# Tuning a minibinder against an RCK N-terminal domain-containing protein

The target was an RCK N-terminal domain-containing protein from Nitrobacteraceae.

Target sequence: MIVTEVQDQAIAARIALIVGADRFDQLFQAVRFDELDGDILYVYARDEDSAAEMEDEFALHISIVASKILDRQINVVLVLPRQLMKSDL

Starting binder sequence: MKKEKRRRFFRQLRGMSKKELRKLEEILEDVLRHGEEVGFSESILENTKDLLEMIREVLEEMQ

Here is the predicted structure of the unmutated complex.
């Protein structure tokens, strides 16, 4: 399923509450929670360093928040640099 | 929020069930309730308020 802009914004807002405003502004700038393919959530971060850190530190948090908002089971969060994103909603 | 983005958001919200909209409403209300305490930027708070208002408008249309 494609994550809508509304769902993306809701996920982002809830994540910001968990990680705090400063950390969110630094790491999640321009983030897109883009697509759920099976049980894999594809997330696009600003750059490679942000993607690696986000996946390493926050994959579980993202999966829990996104699973609740999307009402879907998410077992894997894959975070890639935004340059690899094929669609931009 | 730009007019075109606002239209897309309303279209997306109107495609959601009442149950899904109430779930989002609860989540965003919680974000606003605690966001000031955690030091959210004005941008995050404003965007969250805008979306919450739109959700409430759509829910009212469903009455």
């Amino acid at each position: 399923m494609i994550v809508t802009e509304v769902q993306d914004q809701a996920i982002a807002a809830r994540i910001a509450l968990i990680v705090g405003a400063d950390r969110f502004d630094q790491l999640f700038q321009a983030v897109r929670f883009d697509e759920l393919d099976g049980d894999i959530l594809y997330v696009y971060a600003r750059d490679e360093d942000s993607a690696a850190e986000m996946e390493d530190e926050f994959a579980l948090h993202i999966s829990i928040v996104a699973s609740k908002i999307l009402d879907r089971q998410i077992n894997v969060v894959l975070v890639l640099p935004r340059q690899l994103m094929k669609s931009d909603l | 929020m730009k007019k075109e983005k606002r239209r897309r958001f309303f279209r997306q919200l109107r495609g959601m069930s009442k149950k899904e909209l109430r779930k989002l409403e609860e989540i965003l209300e919680d974000v606003l309730r605690h966001g000031e305490e955690v030091g959210f930027s004005e941008s995050i708070l404003e965007n969250t308020k805008d979306l919450l208002e739109m959700i409430r408008e759509v829910l009212e249309e469903m009455q």

All structures and binding outcomes here are computer predictions, not measurements.

## Step 1: Leu24Gln

Introduced into the binder, Leu24Gln severely compromised predicted affinity. Leu24, in the binder's second helix, had rested against the target's Ile69, and with glutamine there the binder could not be placed reliably. A polar amide is a poor partner for a hydrocarbon side chain, which probably explains the loss. The starting sequence remained the best design so far.

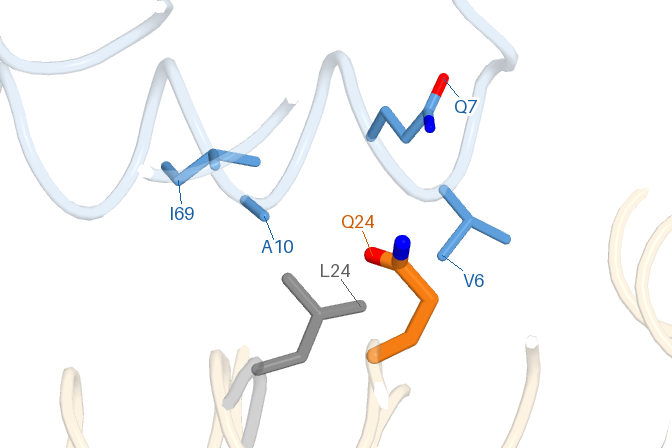
Leu24Gln near target Val6, Ala10 and Ile69, with the old side chain in gray, the new one in orange and target residues in blue. Only one of the repeated predictions is pictured each time, with dashes for its possible hydrogen bonds; the text counts only contacts that most of the models share.

## Step 2: Phe9Tyr

With Phe9Tyr, the binder was predicted to bind about as tightly as the best design so far. Phe9, in the first helix, lay against target Glu5, Val6 and Gln9. Tyrosine kept the contacts with Glu5 and Val6 and formed a hydrogen bond to Gln9. Polar groups give up water to make such bonds, so the exchange may have been an even one. Phe9 stayed.

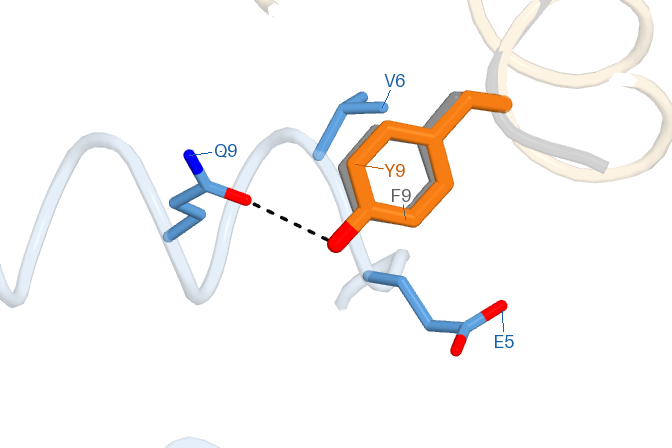
Phe9Tyr beside target Glu5, Val6 and Gln9.

## Step 3: Arg8Ile and Leu51Ile

If the binder carried Arg8Ile and Leu51Ile, its affinity was expected to fall steeply. Arg8, in the first helix, had formed a salt bridge with target Glu5, while Leu51, in the third, had touched target Val6 and Gln9. The variant had no dependable binding geometry. Isoleucine cannot make a salt bridge, and it branches closer to the backbone than leucine, so either mutation could have done the damage. Neither was kept.

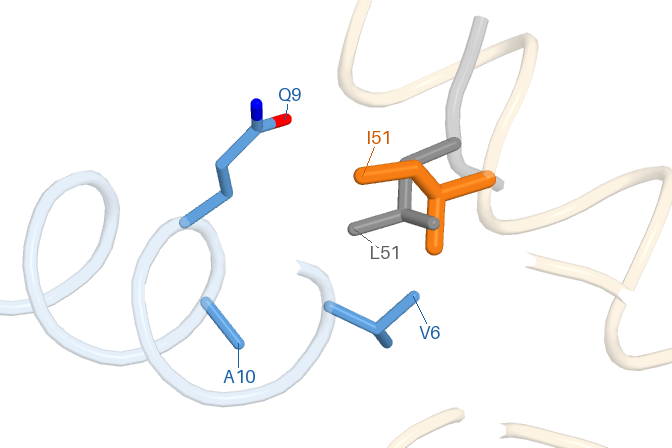
Leu51Ile near target Val6, Gln9 and Ala10.

## Step 4: Lys23Arg

Lys23Arg left the binder's predicted affinity essentially unchanged. Lys23, in the second helix, leaned on target Lys68, hydrogen-bonded to its backbone and formed a salt bridge with target Asp71. Arginine retained only the side-by-side contact with Lys68. The lost polar interactions therefore seemed to contribute little, as is common where water competes for them. Lys23 stayed.

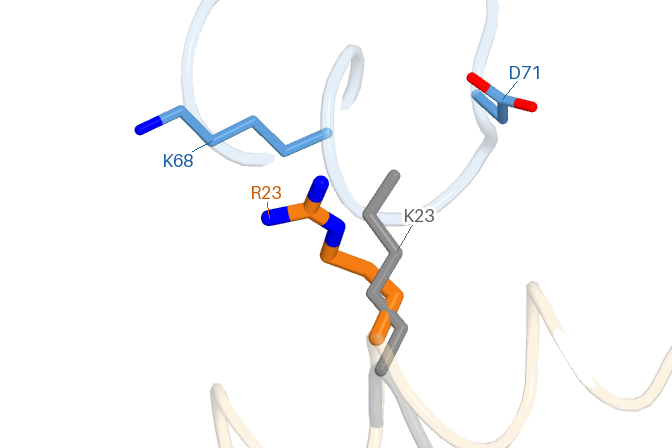
Lys23Arg beside target Lys68 and Asp71.

## Step 5: Asn47Leu

The binder with Asn47Leu was predicted to hold the target more loosely. Asn47, in the third helix, made a backbone hydrogen bond with target Gln9, whereas leucine only grazed that residue. Leucine has the same backbone groups, so the nonpolar side chain may have shifted the local fit enough to break the bond. The mutation was dropped.

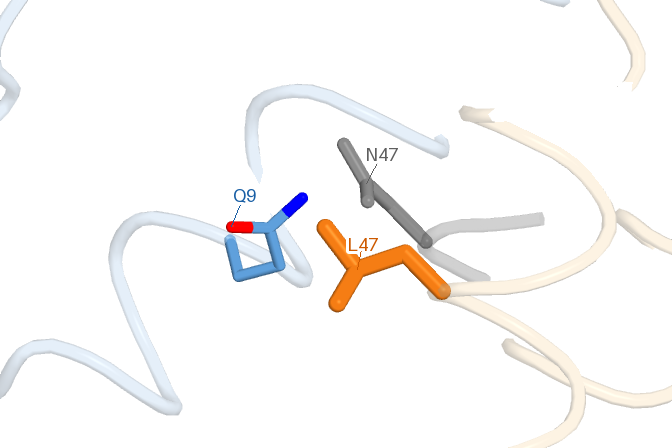
Asn47Leu beside target Gln9.

## Step 6: Ile27Arg and Leu51Ile

Should the binder carry Ile27Arg and Leu51Ile, the prediction was a large fall in affinity. Ile27, in the second helix, had nestled against target Arg14 and Ile69, and Leu51 against target Val6 and Gln9. No trustworthy complex emerged. Arginine at 27 would bring a positive charge close to the target's Arg14, a plausible source of repulsion, but Leu51Ile had now appeared in another large loss and was also suspect. Both were discarded.

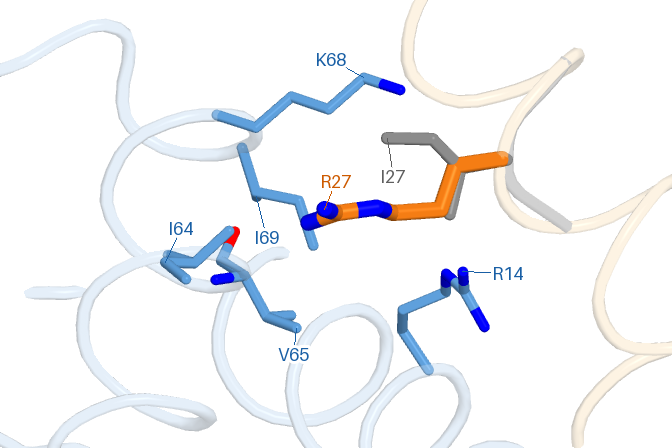
Ile27Arg, laid onto the earlier design's pose, near target Arg14, Lys68 and Ile69.

## Step 7: Gln12Asn and Leu24Tyr

Introduced together, Gln12Asn and Leu24Tyr badly compromised computed affinity. Gln12, in the first helix, had touched target Thr4 and Val6 and hydrogen-bonded to Glu5 and to the backbone of Glu5 and Val6. The variant's position on the target was uncertain. Asparagine is one carbon shorter and might not reach those partners, while tyrosine might be too bulky for Leu24's place against target Ile69. The effects could not be separated, and neither mutation was kept.

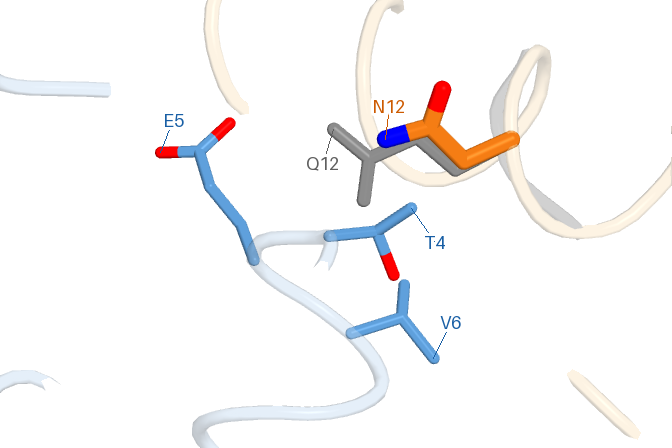
Gln12Asn, laid onto the earlier design's pose, near target Thr4, Glu5 and Val6.

## Step 8: Gln12Glu and Asn47Asp

With Gln12Glu and Asn47Asp, the binder was predicted to bind more tightly. Both mutations replaced an amide with an acid of similar shape. Glu12 still touched target Thr4 and Val6 and bonded to the Val6 backbone, but exchanged its hydrogen bonds with Glu5 for one with Thr4. Asp47 preserved the backbone hydrogen bond with target Gln9, and the binder's Met16 gained contact with target Val6.

The contacts did not reveal which mutation helped. Both were carried forward in the new best design so far.

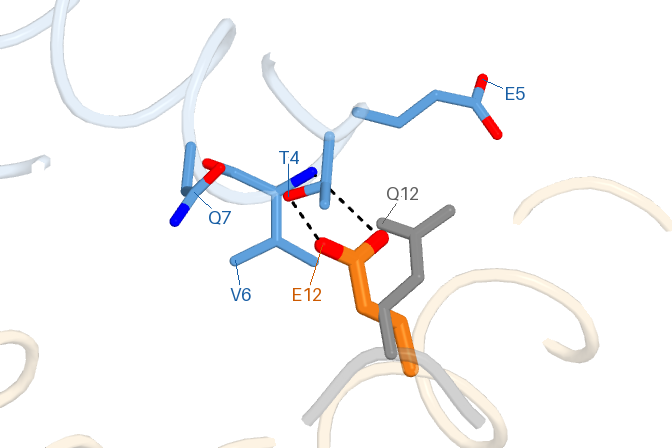
Gln12Glu beside target Thr4, Glu5, Val6 and Gln7.

## Step 9: Glu20Leu and His34Trp

If the binder carried Glu20Leu and His34Trp, its affinity was expected to drop sharply. Both positions lay in the second helix. Glu20 had no consistent target contact, and leucine there merely brushed target Ile69. Tryptophan at 34 rested on target Leu17, just as histidine had. These contacts did not explain so large a loss, and the pair was dropped.

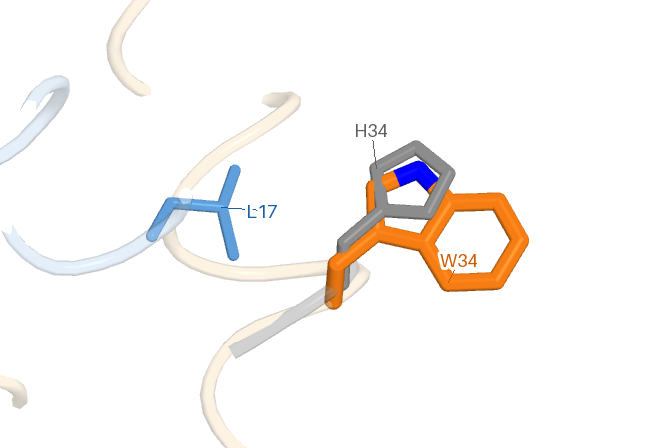
His34Trp beside target Leu17.

## Step 10: Ile44Phe

Introduced into the binder, Ile44Phe improved predicted affinity. In the best design so far, Ile44 of the third helix touched target Ala16 and Phe24. Phenylalanine kept both and also reached Ala13. Alanines leave room on a helix surface, and a broad ring probably covered this nonpolar patch more fully.

The interface also shifted elsewhere. Binder Val38 and Phe40 gained contact with target Gly20 and Ala21, respectively, while binder Phe9, Leu28 and Val31 lost contact with target Gln9, Ala10 and Arg14, in that order. Phe44 became part of the best design so far.

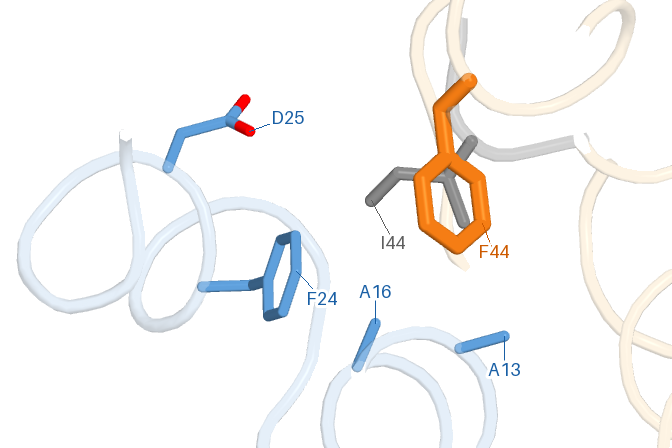
Ile44Phe among target Ala13, Ala16 and Phe24.

## Step 11: Phe9Tyr and Ile27Phe

The binder with Phe9Tyr and Ile27Phe was predicted to bind far more loosely. Tyr9 kept the contacts with target Glu5 and Val6 and again hydrogen-bonded to Gln9. Phe27 touched target Arg14 and Ile69 as isoleucine had, while binder Val38 lost contact with target Gly20.

Because Phe9Tyr alone had been neutral, an oversized ring at 27 was the likelier cause. That earlier comparison used a different background, however, so the inference was tentative. Neither mutation was kept.

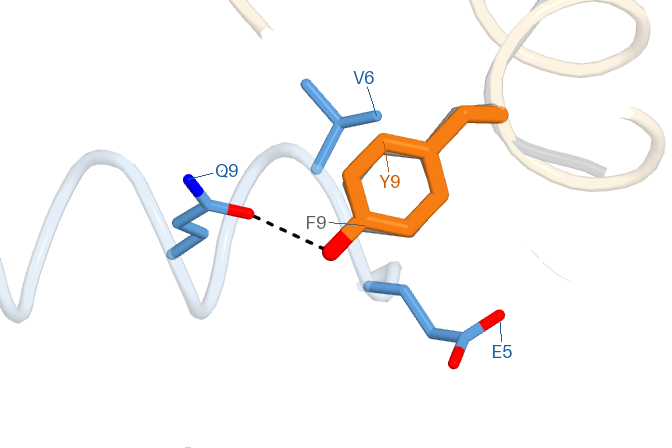
Phe9Tyr beside target Glu5, Val6 and Gln9.

## Step 12: Lys5Trp and Leu51Ile

Should the binder carry Lys5Trp and Leu51Ile, a steep fall in affinity was predicted. Lys5, in the first helix, had only skimmed target Gln9, while Leu51 sat against target Val6 and Gln9. Once more, the binder could not be positioned with confidence. Every variant containing Leu51Ile had behaved this way, suggesting that leucine's shape mattered, although the mutation was never examined alone and the bulky tryptophan could have contributed. Both were discarded.

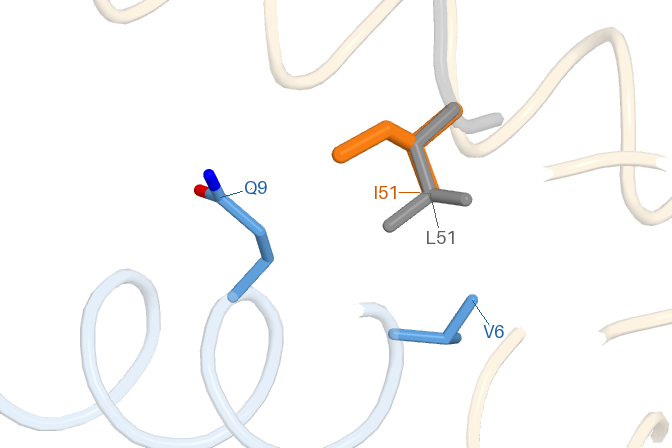
Leu51Ile near target Val6 and Gln9.

## Step 13: Phe40Tyr

Phe40Tyr, introduced alone, compromised predicted affinity. Phe40, in the loop between the binder's second and third helices, lay against target Ala16 and Ala21. Tyrosine kept these contacts, reached Gly20 and hydrogen-bonded to the backbone of Ala16 and Leu17. Binder Phe9 also regained contact with target Gln9.

The added contacts did not account for the decline. Possibly, removing water from the hydroxyl cost more than its new bonds repaid. Phe40 stayed.

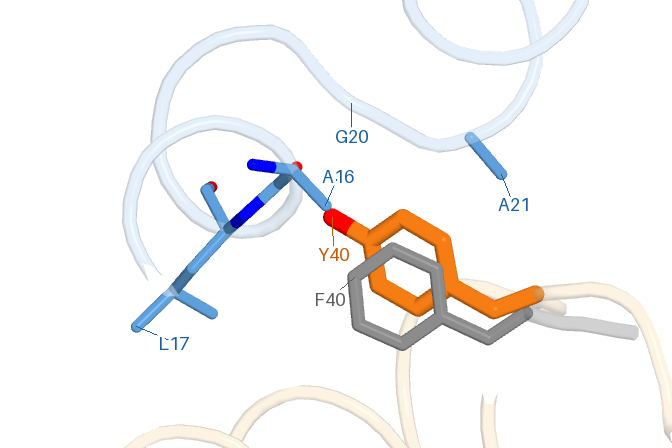
Phe40Tyr beside target Ala16, Leu17, Gly20 and Ala21.

## Step 14: Glu12Gln and Thr48Asn

With Glu12Gln and Thr48Asn, the binder was predicted to grip the target more tightly. Restoring glutamine at 12 gave up the hydrogen bond to target Thr4 but recovered those to Glu5 and its backbone, and removed a negative charge near that acidic residue. In the third helix, Thr48 had made only glancing contact with target Gln9, whereas asparagine hydrogen-bonded to it.

Amides can both donate and accept hydrogen bonds, which plausibly suited both sites, though neither mutation could be credited alone. Both entered the best design so far, alongside Phe44 and Asp47.

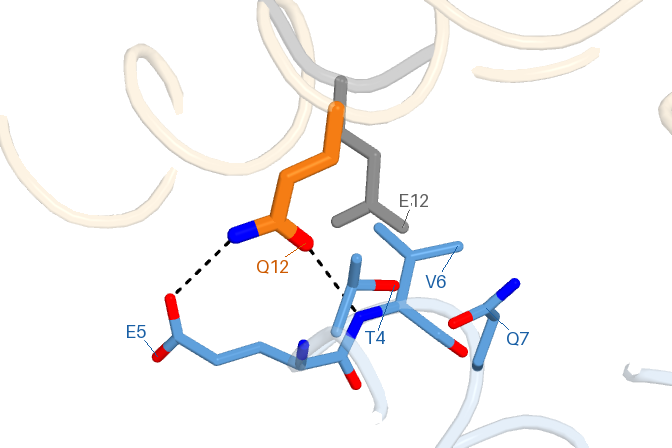
Glu12Gln beside target Thr4, Glu5, Val6 and Gln7.

## Step 15: Phe9Met and Phe40Tyr

If the binder carried Phe9Met and Phe40Tyr, its affinity was expected to fall. Methionine at 9 still touched target Val6 but lost the ring's contact with Glu5. Tyr40 added contact with target Gly20 and a hydrogen bond to the Ala16 backbone. Since Phe40Tyr had been unfavorable alone, it could explain the result, leaving methionine's effect unclear. The pair was dropped.

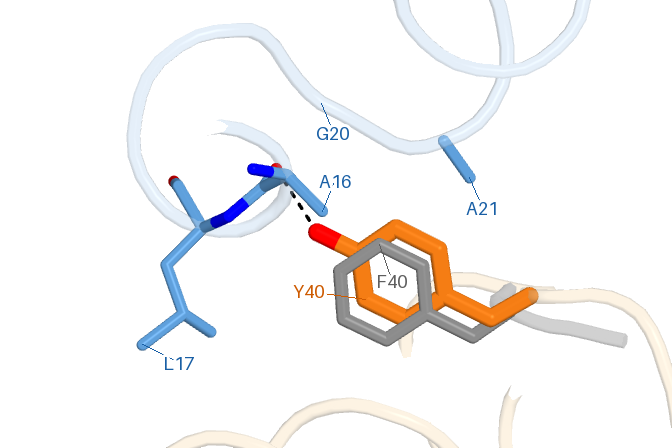
Phe40Tyr near target Ala16, Leu17, Gly20 and Ala21.

## Step 16: Ile27Val

Introduced into the binder, Ile27Val roughly conserved predicted affinity. Valine, one carbon smaller, maintained contact with target Ile69 but no longer reached Arg14. This suggested that a compact nonpolar side chain against Ile69 was sufficient. With no clear gain, Ile27 stayed.

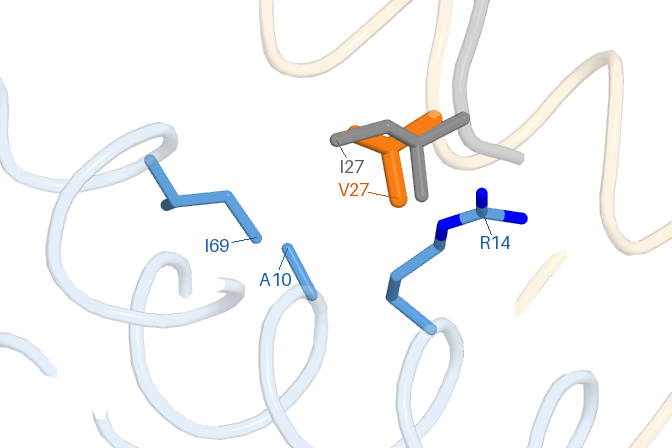
Ile27Val near target Ala10, Arg14 and Ile69.

## Step 17: Ile27Val and Phe40Tyr

The binder with Ile27Val and Phe40Tyr was predicted to bind more loosely. This time Val27 touched both target Arg14 and Ile69, as isoleucine did. Tyr40 kept the contacts with target Ala16 and Ala21 and again bonded to the Ala16 backbone. Ile27Val alone had been neutral on this background, so the loss pointed to tyrosine. Neither mutation was kept.

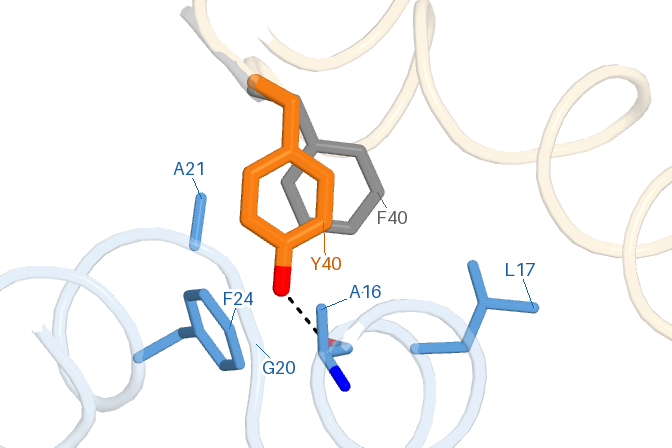
Phe40Tyr near target Ala16, Gly20, Ala21 and Phe24.

## The final design

The best design overall came from step 14 and differed from the start by Ile44Phe, Asn47Asp and Thr48Asn. It was predicted to bind far better than the starting binder, with a confidently modelled interface.

Final binder sequence: MKKEKRRRFFRQLRGMSKKELRKLEEILEDVLRHGEEVGFSESFLEDNKDLLEMIREVLEEMQ

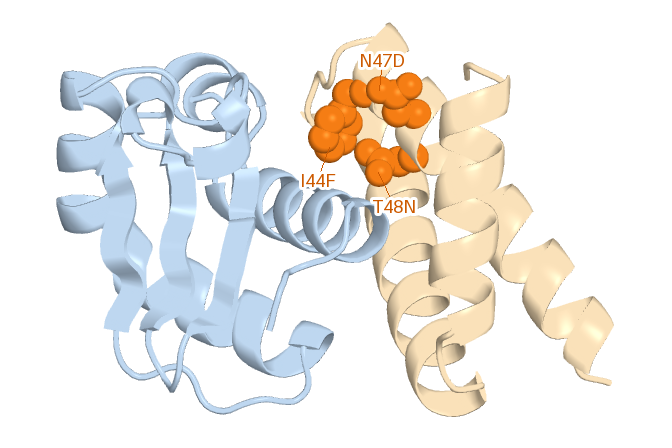
The final complex, with the target in pale blue, the binder in pale orange and side chains that differ from the start as orange spheres.

## What this target wants from a binder

The predictions favored nonpolar side chains of the right size across much of the interface. Binder Phe44 covered target Ala13, Ala16 and Phe24, with Phe40 on Ala16 and Ala21, and Val31 and His34 on Leu17. Target Ile69 was served by leucine at binder position 24 and isoleucine or valine at 27. Binder Phe9, Leu13 and Leu51 gathered around target Val6, with tyrosine tolerated at 9.

Near target Glu5 and Gln9, the predictions favored polar partners. Binder Arg8 and Gln12 engaged Glu5, while Asp47 and Asn48 hydrogen-bonded with Gln9, though their individual contributions were not isolated.

The clearest things to avoid were glutamine at binder position 24, leucine at 47 and tyrosine at 40. Isoleucine at 51 and arginine or phenylalanine at 27 were also suspect, but appeared only in paired mutations. An extra hydrogen bond was no guarantee of better predicted binding, and the one mutation that helped on its own placed a larger nonpolar side chain on a nonpolar patch with room for it.